The surface covered by this nanobody is made mostly of loops, with a few helical residues and a little strand, and it mixes histidines, tyrosines, charged side chains and exposed backbone. It belongs to GEK1, a D-aminoacyl-tRNA deacylase from Arabidopsis thaliana.

The target: MVTLIVATTADPASINPAAALLAMPGWTAGPILPPDIKSFSNKQTRVIQHDRSIVKEDDLDLRWEEATGEVVDEVIFLSRHTAVSNRPALTVHPIGVLHLKDGESPPQGGKPGWAALPSTRIGPWFRLLKKMAEAHGLVPEFEITLEATHHGPITNKPTMFLEIGSTEEYWKRQDAAQVMALLMWEGLGLGGSEEVGKWKSETGKRKVLLGIGGGHYAPRHMDIALKDDIWVGHLLSGYSLPMEDPTQTKTTPGENYIGGNWRQSIKAAFEATKASFPGGEILAHLDHKSFKGWQKKAITEFLAEESINVGKPNDFT

The starting nanobody: QGQLVESGGGLVQPGGSLRLSCADAGFTFSDYAMAWYRQAPGKERELVARISSGGSTNYADFVKGRFTISRDNAKSTLYLQMNSLKPEDTAMYYCARTEVYSDYGETYFDYWGQGTRVTVSA

A model of the two together, with the target as the first chain:
């Protein structure tokens, strides 16, 4: 079973970290995947390099298995990040397209209402990345952060994105690319050390964060993710939690229905998180400041109805 | 904190004007792109106007030059000047913000205000 790392030559923030990783010892050329995707092998790790949009090349895990007979365990994507502020960042995040309804076409890949299986490495590698960026002098210039769940491509195995942002100047930064390569090198144990962030079935009882609400960089959930031994599932920002104001849609007596995709978003994210962390204790953490009273009440009642436990920051020990 | 608070809505006659404001008590207002959305009773929420952190603007077609979005980063305030108001402009108006653009122009608006009501009498 192998880890599949995906890069695209169309993006310097993708291909440069891949090139830095491939410059380290132990790589050999692998098969060419249809149509013309180069691959490289080192122990249980496979790197592929395509030339298209990183968020729109679907099912690469299944396509690898079909072409090689090797079962993919997880997928790691290397990509650029863009931010409104243009400030530099190194980021880690799960993927999914939770804000769209059936029949809508997602412009950034994926499929409506879907959450990928989150990589178990998101939390541990976020903490490792922060340490490495600090040790290599990238902080405070680069912000080291999680991102909320968003975009595609479609995958069938645990998935995460590693990104360099936020402008072309920073996408091309070789020191950032080197730190991302060192993260993958150490995190996957390619130099012979113990790998980081693998979930074992006997791990159980460990706390797994499911983030509910807040902004794209998940500031309230980040404080929890920085704690030792906390695992991270999906992070649902306000974008993924469309809730229709009941005062605007109707006030039918006896009908306290709150429209929008927020129920389906929470359930999809919870089920995907549960599937990635067998036996884990999933705790939903609400960014209270991002919700109005009627939203908080509705979400809290839905979590209770679905038997999804709520955690305050102190519950993550 | 991060709360968006709209004000300036009210009742106005057709042809009249209103100026909507949105105060952002959050940290670092200048780091956000901002937008005004509206939702009429029984209809879906729709974009009215957006403004980048650098001040570039974009308007829905139905605005047709009647509305102007602006921002004052020093006061952490977003504005919508609404002129030549029509009964069709009757809606709840919402302020929204985001810190991330998609590569394909989709904007991930994560924070929304509670809205301010605009009523244009027939």
């Amino acid at each position: 079973m192998v880890t599949l790392i995906v890069a695209t030559t169309a993006d310097p923030a993708s291909i440069n970290p891949a090139a830095a990783l491939l410059a380290m010892p132990g790589w050999t050329a692998g098969p060419i995947l249809p149509p013309d995707i180069k691959s490289f092998s080192n122990k249980q790790t496979r790197v592929i390099q395509h030339d298209r949009s990183i968020v729109k090349e679907d099912d690469l895990d299944l396509r690898w298995e079909e072409a090689t007979g090797e079962v993919v365990d997880e997928v790691i994507f290397l990509s650029r990040h863009t931010a409104v502020s243009n400030r530099p960042a190194l980021t880690v995040h799960p993927i999914g397209v939770l804000h769209l309804k059936d029949g809508e076409s997602p412009p950034q890949g994926g499929k409506p209402g879907w959450a990928a299986l989150p990589s178990t490495r998101i939390g541990p590698w976020f903490r490792l990345l922060k340490k490495m960026a600090e040790a290599h002098g990238l902080v405070p210039e680069f912000e080291i952060t999680l991102e909320a769940t968003h975009h595609g491509p479609i995958t069938n195995k645990p998935t995460m994105f590693l990104e360099i942002g936020s402008t072309e100047e920073y996408w091309k930064r070789q020191d950032a690319a080197q730190v991302m390569a060192l993260l993958m090198w150490e995190g996957l144990g390619l130099g012979g050390s113990e790998e980081v962030g693998k979930w074992k079935s006997e791990t159980g009882k460990r706390k797994v964060l499911l983030g509910i609400g807040g902004g794209h960089y998940a500031p309230r959930h980040m404080d929890i993710a920085l704690k030792d031994d906390i695992w991270v599932g999906h992070l649902l920002s306000g974008y993924s939690l469309p809730m229709e104001d009941p005062t605007q849609t109707k006030t039918t007596p006896g009908e306290n229905y709150i429209g929008g995709n927020w129920r389906q978003s929470i359930k999809a994210a919870f089920e995907a998180t549960k599937a990635s962390f067998p036996g884990g204790e999933i705790l939903a953490h609400l960014d209270h400041k991002s919700f109005k009273g009627w939203q908080k009440k509705a979400i809290t009642e839905f979590l209770a109805e679905e038997s999804i436990n709520v955690g305050k920051p102190n519950d993550f020990t | 904190q991060g709360q968006l608070v709209e004000s300036g809505g009210g009742l106005v006659q057709p042809g009249g004007s209103l100026r909507l404001s949105c105060a952002d008590a959050g940290f670092t207002f200048s780091d956000y792109a901002m937008a005004w959305y509206r939702q009429a009773p029984g209809k879906e929420r729709e974009l009215v106007a957006r403004i980048s952190s650098g001040g570039s603007t974009n308007y829905a077609d139905f605005v047709k030059g009647r509305f102007t979005i602006s921002r004052d980063n020093a006061k952490s305030t977003l504005y919508l000047q609404m002129n030549s108001l029509k009964p069709e402009d009757t809606a709840m108006y919402y302020c929204a913000r985001t810190e991330v653009y998609s590569d394909y122009g989709e904007t991930y608006f994560d924070y929304w205000g509670q809205g301010t009501r605009v009523t244009v009498s027939a």

Every structure and binding outcome here comes from computation rather than experiment. Numbering runs sequentially along each chain, not by an antibody scheme. Each variant carries replacements in the running best, initially the starting nanobody, whose binding loops are CDR1, CDR2 and CDR3.

## The end of CDR3

Can you tell me whether Tyr108Ile/Asp110Leu/Tyr111Gln tends to improve or spoil binding? It is predicted to spoil it, so the starting design stays.

Originally, binder Tyr108 lies against target His150 and Tyr239, and binder Tyr111 covers target Gly214 and Gly215. Between them, Asp110 hydrogen-bonds to target Ser237 and nearby backbone. The variant cannot be placed reliably. Losing flat rings and a hydrogen-bond acceptor is a plausible cause, but no single replacement can be blamed.

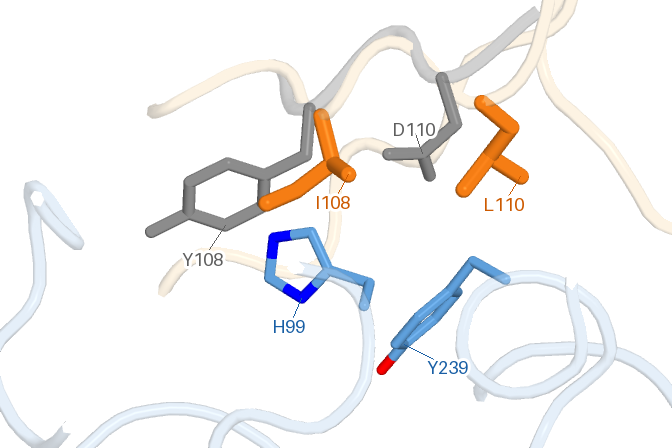
Asp110Leu and Tyr108Ile near target His99 and Tyr239, with the old binder laid onto the new pose, old side chains gray, new ones orange and target residues blue. In every panel, a dashed line is a polar contact in that particular model; the description keeps to bonds found in a majority of the models.

## Positions 62 and 102

Consider Phe62Ser/Ser102Asp. Does it raise, lower or preserve binding? It preserves predicted binding, and the running best stands.

Framework position 62 has no lasting target contact either way. In CDR3, Ser102 rests against target Gln108, and aspartate hydrogen-bonds to that amide. Elsewhere, the framework gains polar contacts while binder Ala33 and Ser53 let go of target Val84, so gains and losses may cancel.

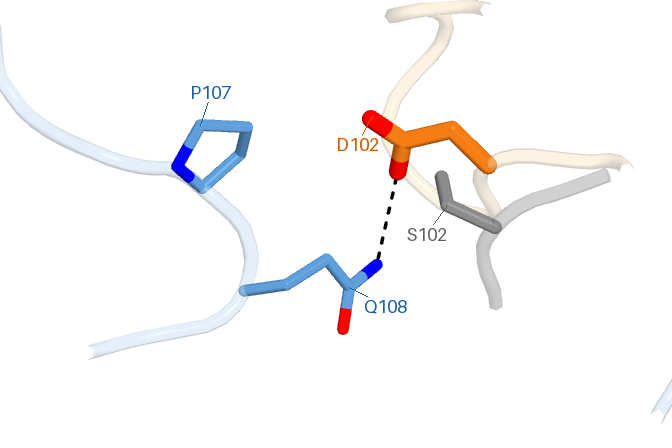
Ser102Asp beside target Pro107 and Gln108.

## Positions 27, 97 and 109

What is the effect of Phe27Ser/Arg97Ala/Phe109Tyr? Positive, by prediction, and all three replacements are carried forward.

Binder positions 27 and 97 hold no steady contact before or after, and either ring at 109 only grazes target Gly238 and Tyr239. Elsewhere, binder Tyr101 now meets target Thr82, and binder Tyr108 meets target Gln108. Perhaps CDR3 settles differently, but the replaced residues' own contacts do not explain the gain.

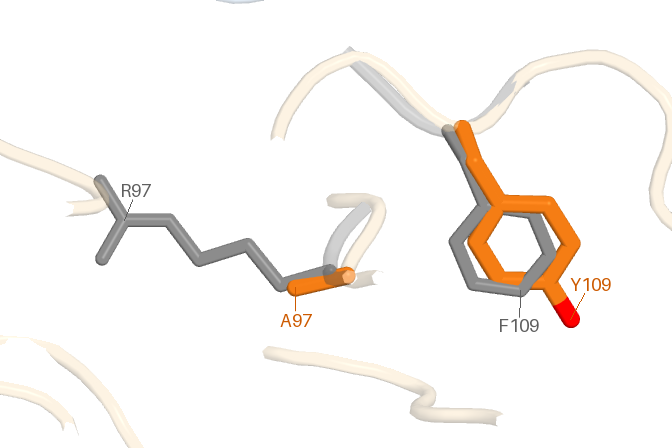
Phe109Tyr and Arg97Ala, with no target residue near enough to draw.

## Two framework positions

Does Ala25Ser/Glu44Lys lose or gain affinity relative to the running best? Neither, as modelled, so it is set aside.

Neither binder position engages the target steadily in either form, which may be why even a charge reversal passes quietly. Framework hydrogen bonds appear elsewhere, while CDR3 gives up contacts with target Gln108.

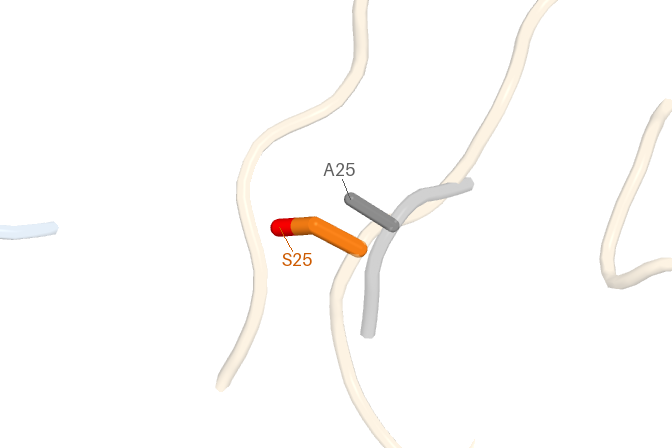
Ala25Ser, with no target residue within drawing range.

## Position 99

Would you expect Glu99Ser to improve or spoil binding? The prediction is that it spoils it, and glutamate stays.

Binder Glu99 pairs its backbone with that of target Val84 and leans on target Tyr217. With serine, no dependable pose emerges. Serine could make the same backbone bond, so we can infer that the longer, charged side chain matters, through packing or by supporting the loop.

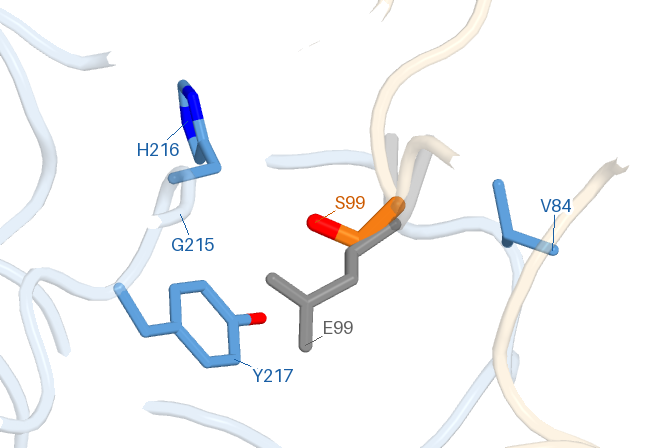
Glu99Ser among target Val84, Gly215, His216 and Tyr217.

## Positions 2 and 100

Take Gly2Val/Val100Tyr. Is binding raised, lowered or preserved? Computed binding is raised, and this becomes the running best.

Binder Val100 touches target His216. Tyrosine keeps that contact, reaches target His81 and His150, and hydrogen-bonds to the latter. A ring with a polar tip seems well suited to these histidines. Binder position 2 makes no steady contact, although new framework contacts with target Asp287 and Gln248 appear, and this variant cannot divide the credit.

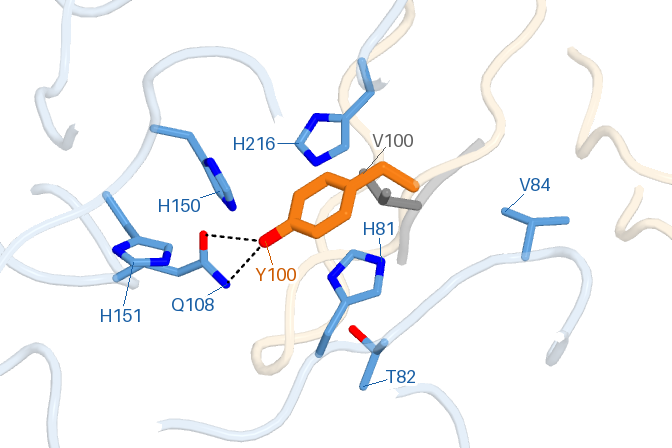
Val100Tyr with target residues including His81, His150 and His216.

## Positions 2, 28 and 100

What does Val2Gly/Thr28Ile/Tyr100Val do for binding? Its predicted effect is negative, and by a wide margin, so nothing is kept.

Valine at binder position 100 touches target His216 and Tyr217 but gives up His81 and His150. The recent framework contacts vanish too. That fits a useful role for the tyrosine, though binder positions 2 and 28, both without steady contacts, could act indirectly.

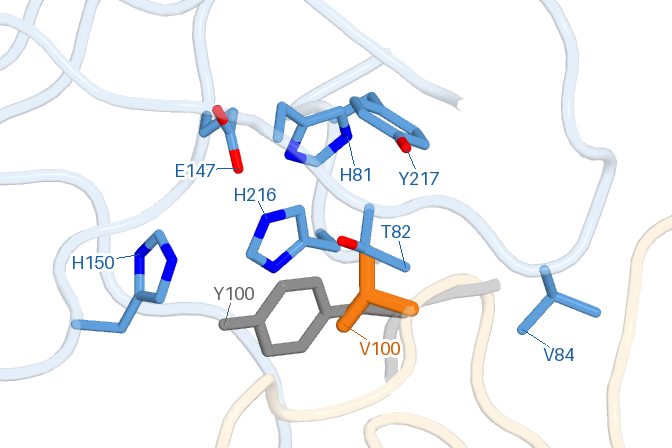
Tyr100Val with target residues including His81, His150, His216 and Tyr217.

## Positions 2 and 103

Could you say whether Val2Gly/Asp103Glu loses or gains affinity? Neither gain nor loss is predicted, and the running best remains.

Either acid at binder position 103 forms a salt bridge with target Arg80. The framework contacts with target Asp287 and Gln248 disappear again, now without a net penalty. This suggests that losing them, or binder Val2, does not by itself explain the previous large drop.

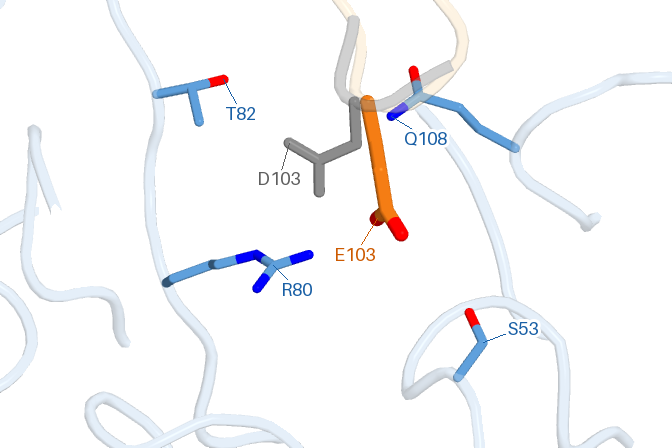
Asp103Glu near target Ser53, Arg80, Thr82 and Gln108.

## Neighbours in CDR3

Does Ser102Asp/Asp103Glu tend to improve binding or spoil it? In the model it seems to do neither, and the pair is not retained.

Binder Asp102 still touches target Gln108 but lacks the hydrogen bond that serine makes in the running best. Binder Glu103 keeps the bridge to target Arg80 and also touches Gln108. Keeping the same partners may be why so little changes.

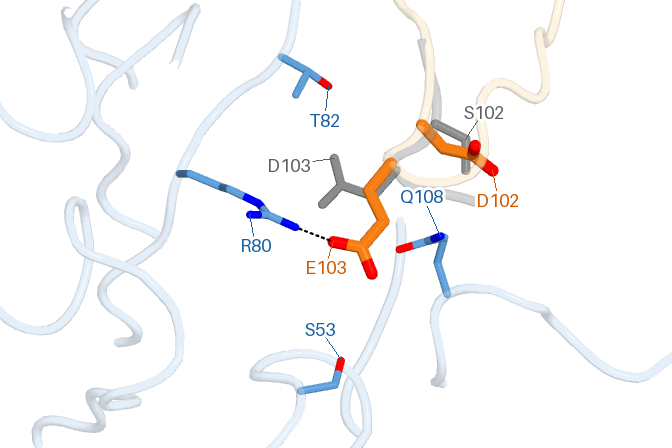
Ser102Asp and Asp103Glu beside target Ser53, Arg80, Thr82 and Gln108.

## Positions 99, 100 and 102

Consider Glu99Arg/Tyr100His/Ser102Gln. Does it raise, lower or preserve binding? It lowers predicted binding sharply and is discarded.

The old residues engage target Val84, Tyr217, Gln108 and the histidine cluster, whereas the variant finds no convincing placement. Reversing the charge at binder position 99 is a reasonable suspect, since serine there is also unfavorable, but the other replacements may contribute.

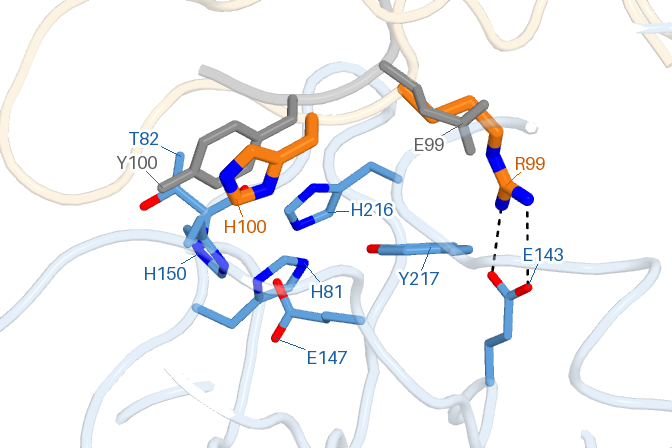
Glu99Arg and Tyr100His with target residues including His81, Glu147, His150 and Tyr217.

## Position 104

What is the effect of Tyr104Ser? Neutral, as computed, and tyrosine stays.

Binder Tyr104 hydrogen-bonds to target Ser53 and lies against target Val55 and Gln108. Serine instead hydrogen-bonds to Gln108, while binder Ser102 loses its own bond to that residue. Apparently a large side chain can look busy at an interface and still be replaceable.

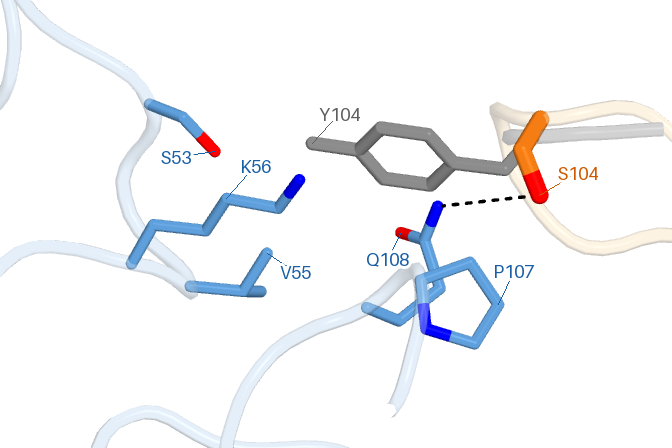
Tyr104Ser near target Ser53, Val55, Lys56, Pro107 and Gln108.

## Position 103

Does Asp103Glu alone lose or gain affinity relative to the running best? It gains slightly in predicted affinity and is carried forward.

The salt bridge to target Arg80 persists, and glutamate also rests against target Thr82. Its extra methylene plausibly adds reach without sacrificing charge. So small a benefit could have been masked by its companion replacements in the earlier pairs.

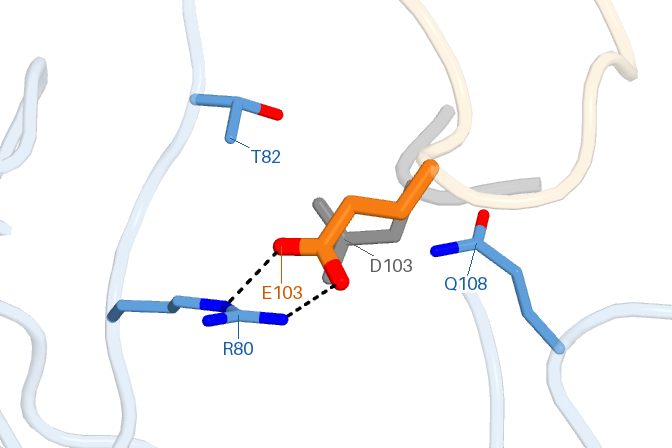
Asp103Glu beside target Arg80, Thr82 and Gln108.

## Positions 102 and 110

Can you tell me whether Ser102Asn/Asp110Thr improves or spoils binding? It is predicted to spoil it badly, so the running best holds.

Binder Ser102 hydrogen-bonds to target Gln108, while binder Asp110 bonds to target Ser237 and the backbone of His216, Gly238 and Tyr239. The variant has no trustworthy pose. A carboxylate can gather hydrogen-bond donors in a way threonine cannot, and position 102 has tolerated aspartate, so suspicion falls on Asp110Thr, though it is never tested alone.

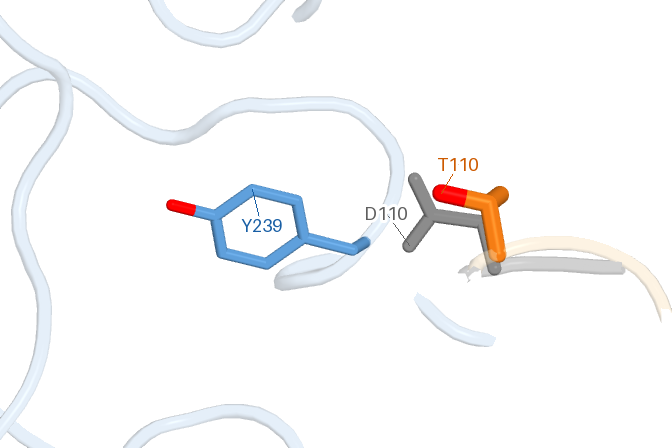
Asp110Thr near target Tyr239, with the old binder laid onto the new pose.

## Position 33 in CDR1

Now take Ala33Phe. Does it raise, lower or preserve binding? It greatly lowers modelled binding, and alanine stays.

Both side chains touch target Val84. With phenylalanine, contacts shift elsewhere: binder Glu103 leaves target Thr82, binder Gln114 leaves target Lys292, and binder Glu44 approaches the like charge of target Glu244. The ring may be too bulky and nudge the nanobody aside, although these contacts only partly explain so large a loss.

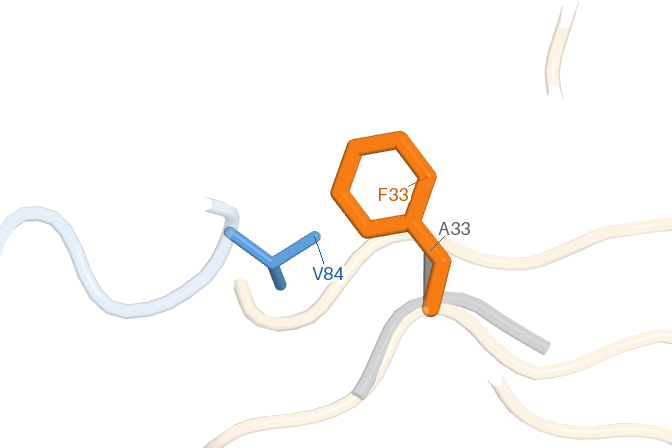
Ala33Phe against target Val84.

## What this surface asks for

The best design overall: QVQLVESGGGLVQPGGSLRLSCADAGSTFSDYAMAWYRQAPGKERELVARISSGGSTNYADFVKGRFTISRDNAKSTLYLQMNSLKPEDTAMYYCAATEYYSEYGETYYDYWGQGTRVTVSA

It carries Gly2Val/Phe27Ser/Arg97Ala/Val100Tyr/Asp103Glu/Phe109Tyr. Its predicted binding is far better than the starting design's, with moderate confidence in the modelled interface.

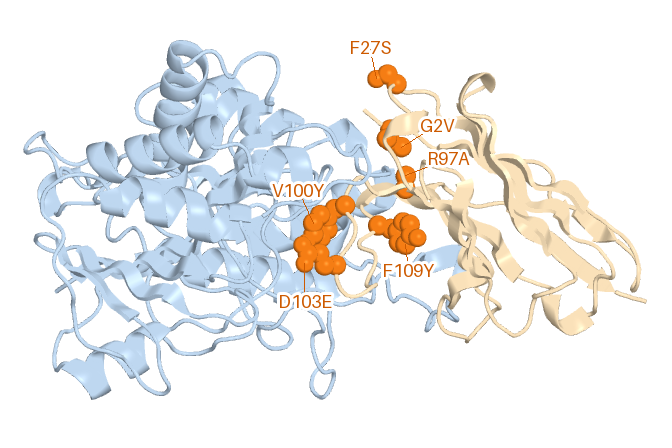
The whole final complex, with the target pale blue, the binder pale orange and side chains that differ from the start as orange spheres.

The predictions favor an interface carried by CDR3. They favor Glu99 beside target Val84 and Tyr217, a tyrosine at 100 against target His150 and His216, and an acid at 103 for target Arg80, with glutamate slightly ahead. They also favor keeping binder Asp110 among the hydrogen-bond donors around target Ser237, flanked by the binder's rings at 108 and 111. The evidence for positions 100, 108, 110 and 111 comes from combined replacements, as does the benefit of binder Ser27, Ala97 and Tyr109.

There is more freedom at binder position 102, which accepts aspartate, and at 104, which accepts serine. The predictions argue against a bulky ring at 33, shortening Glu99 to serine, and combinations that reverse its charge or remove the carboxylate at 110.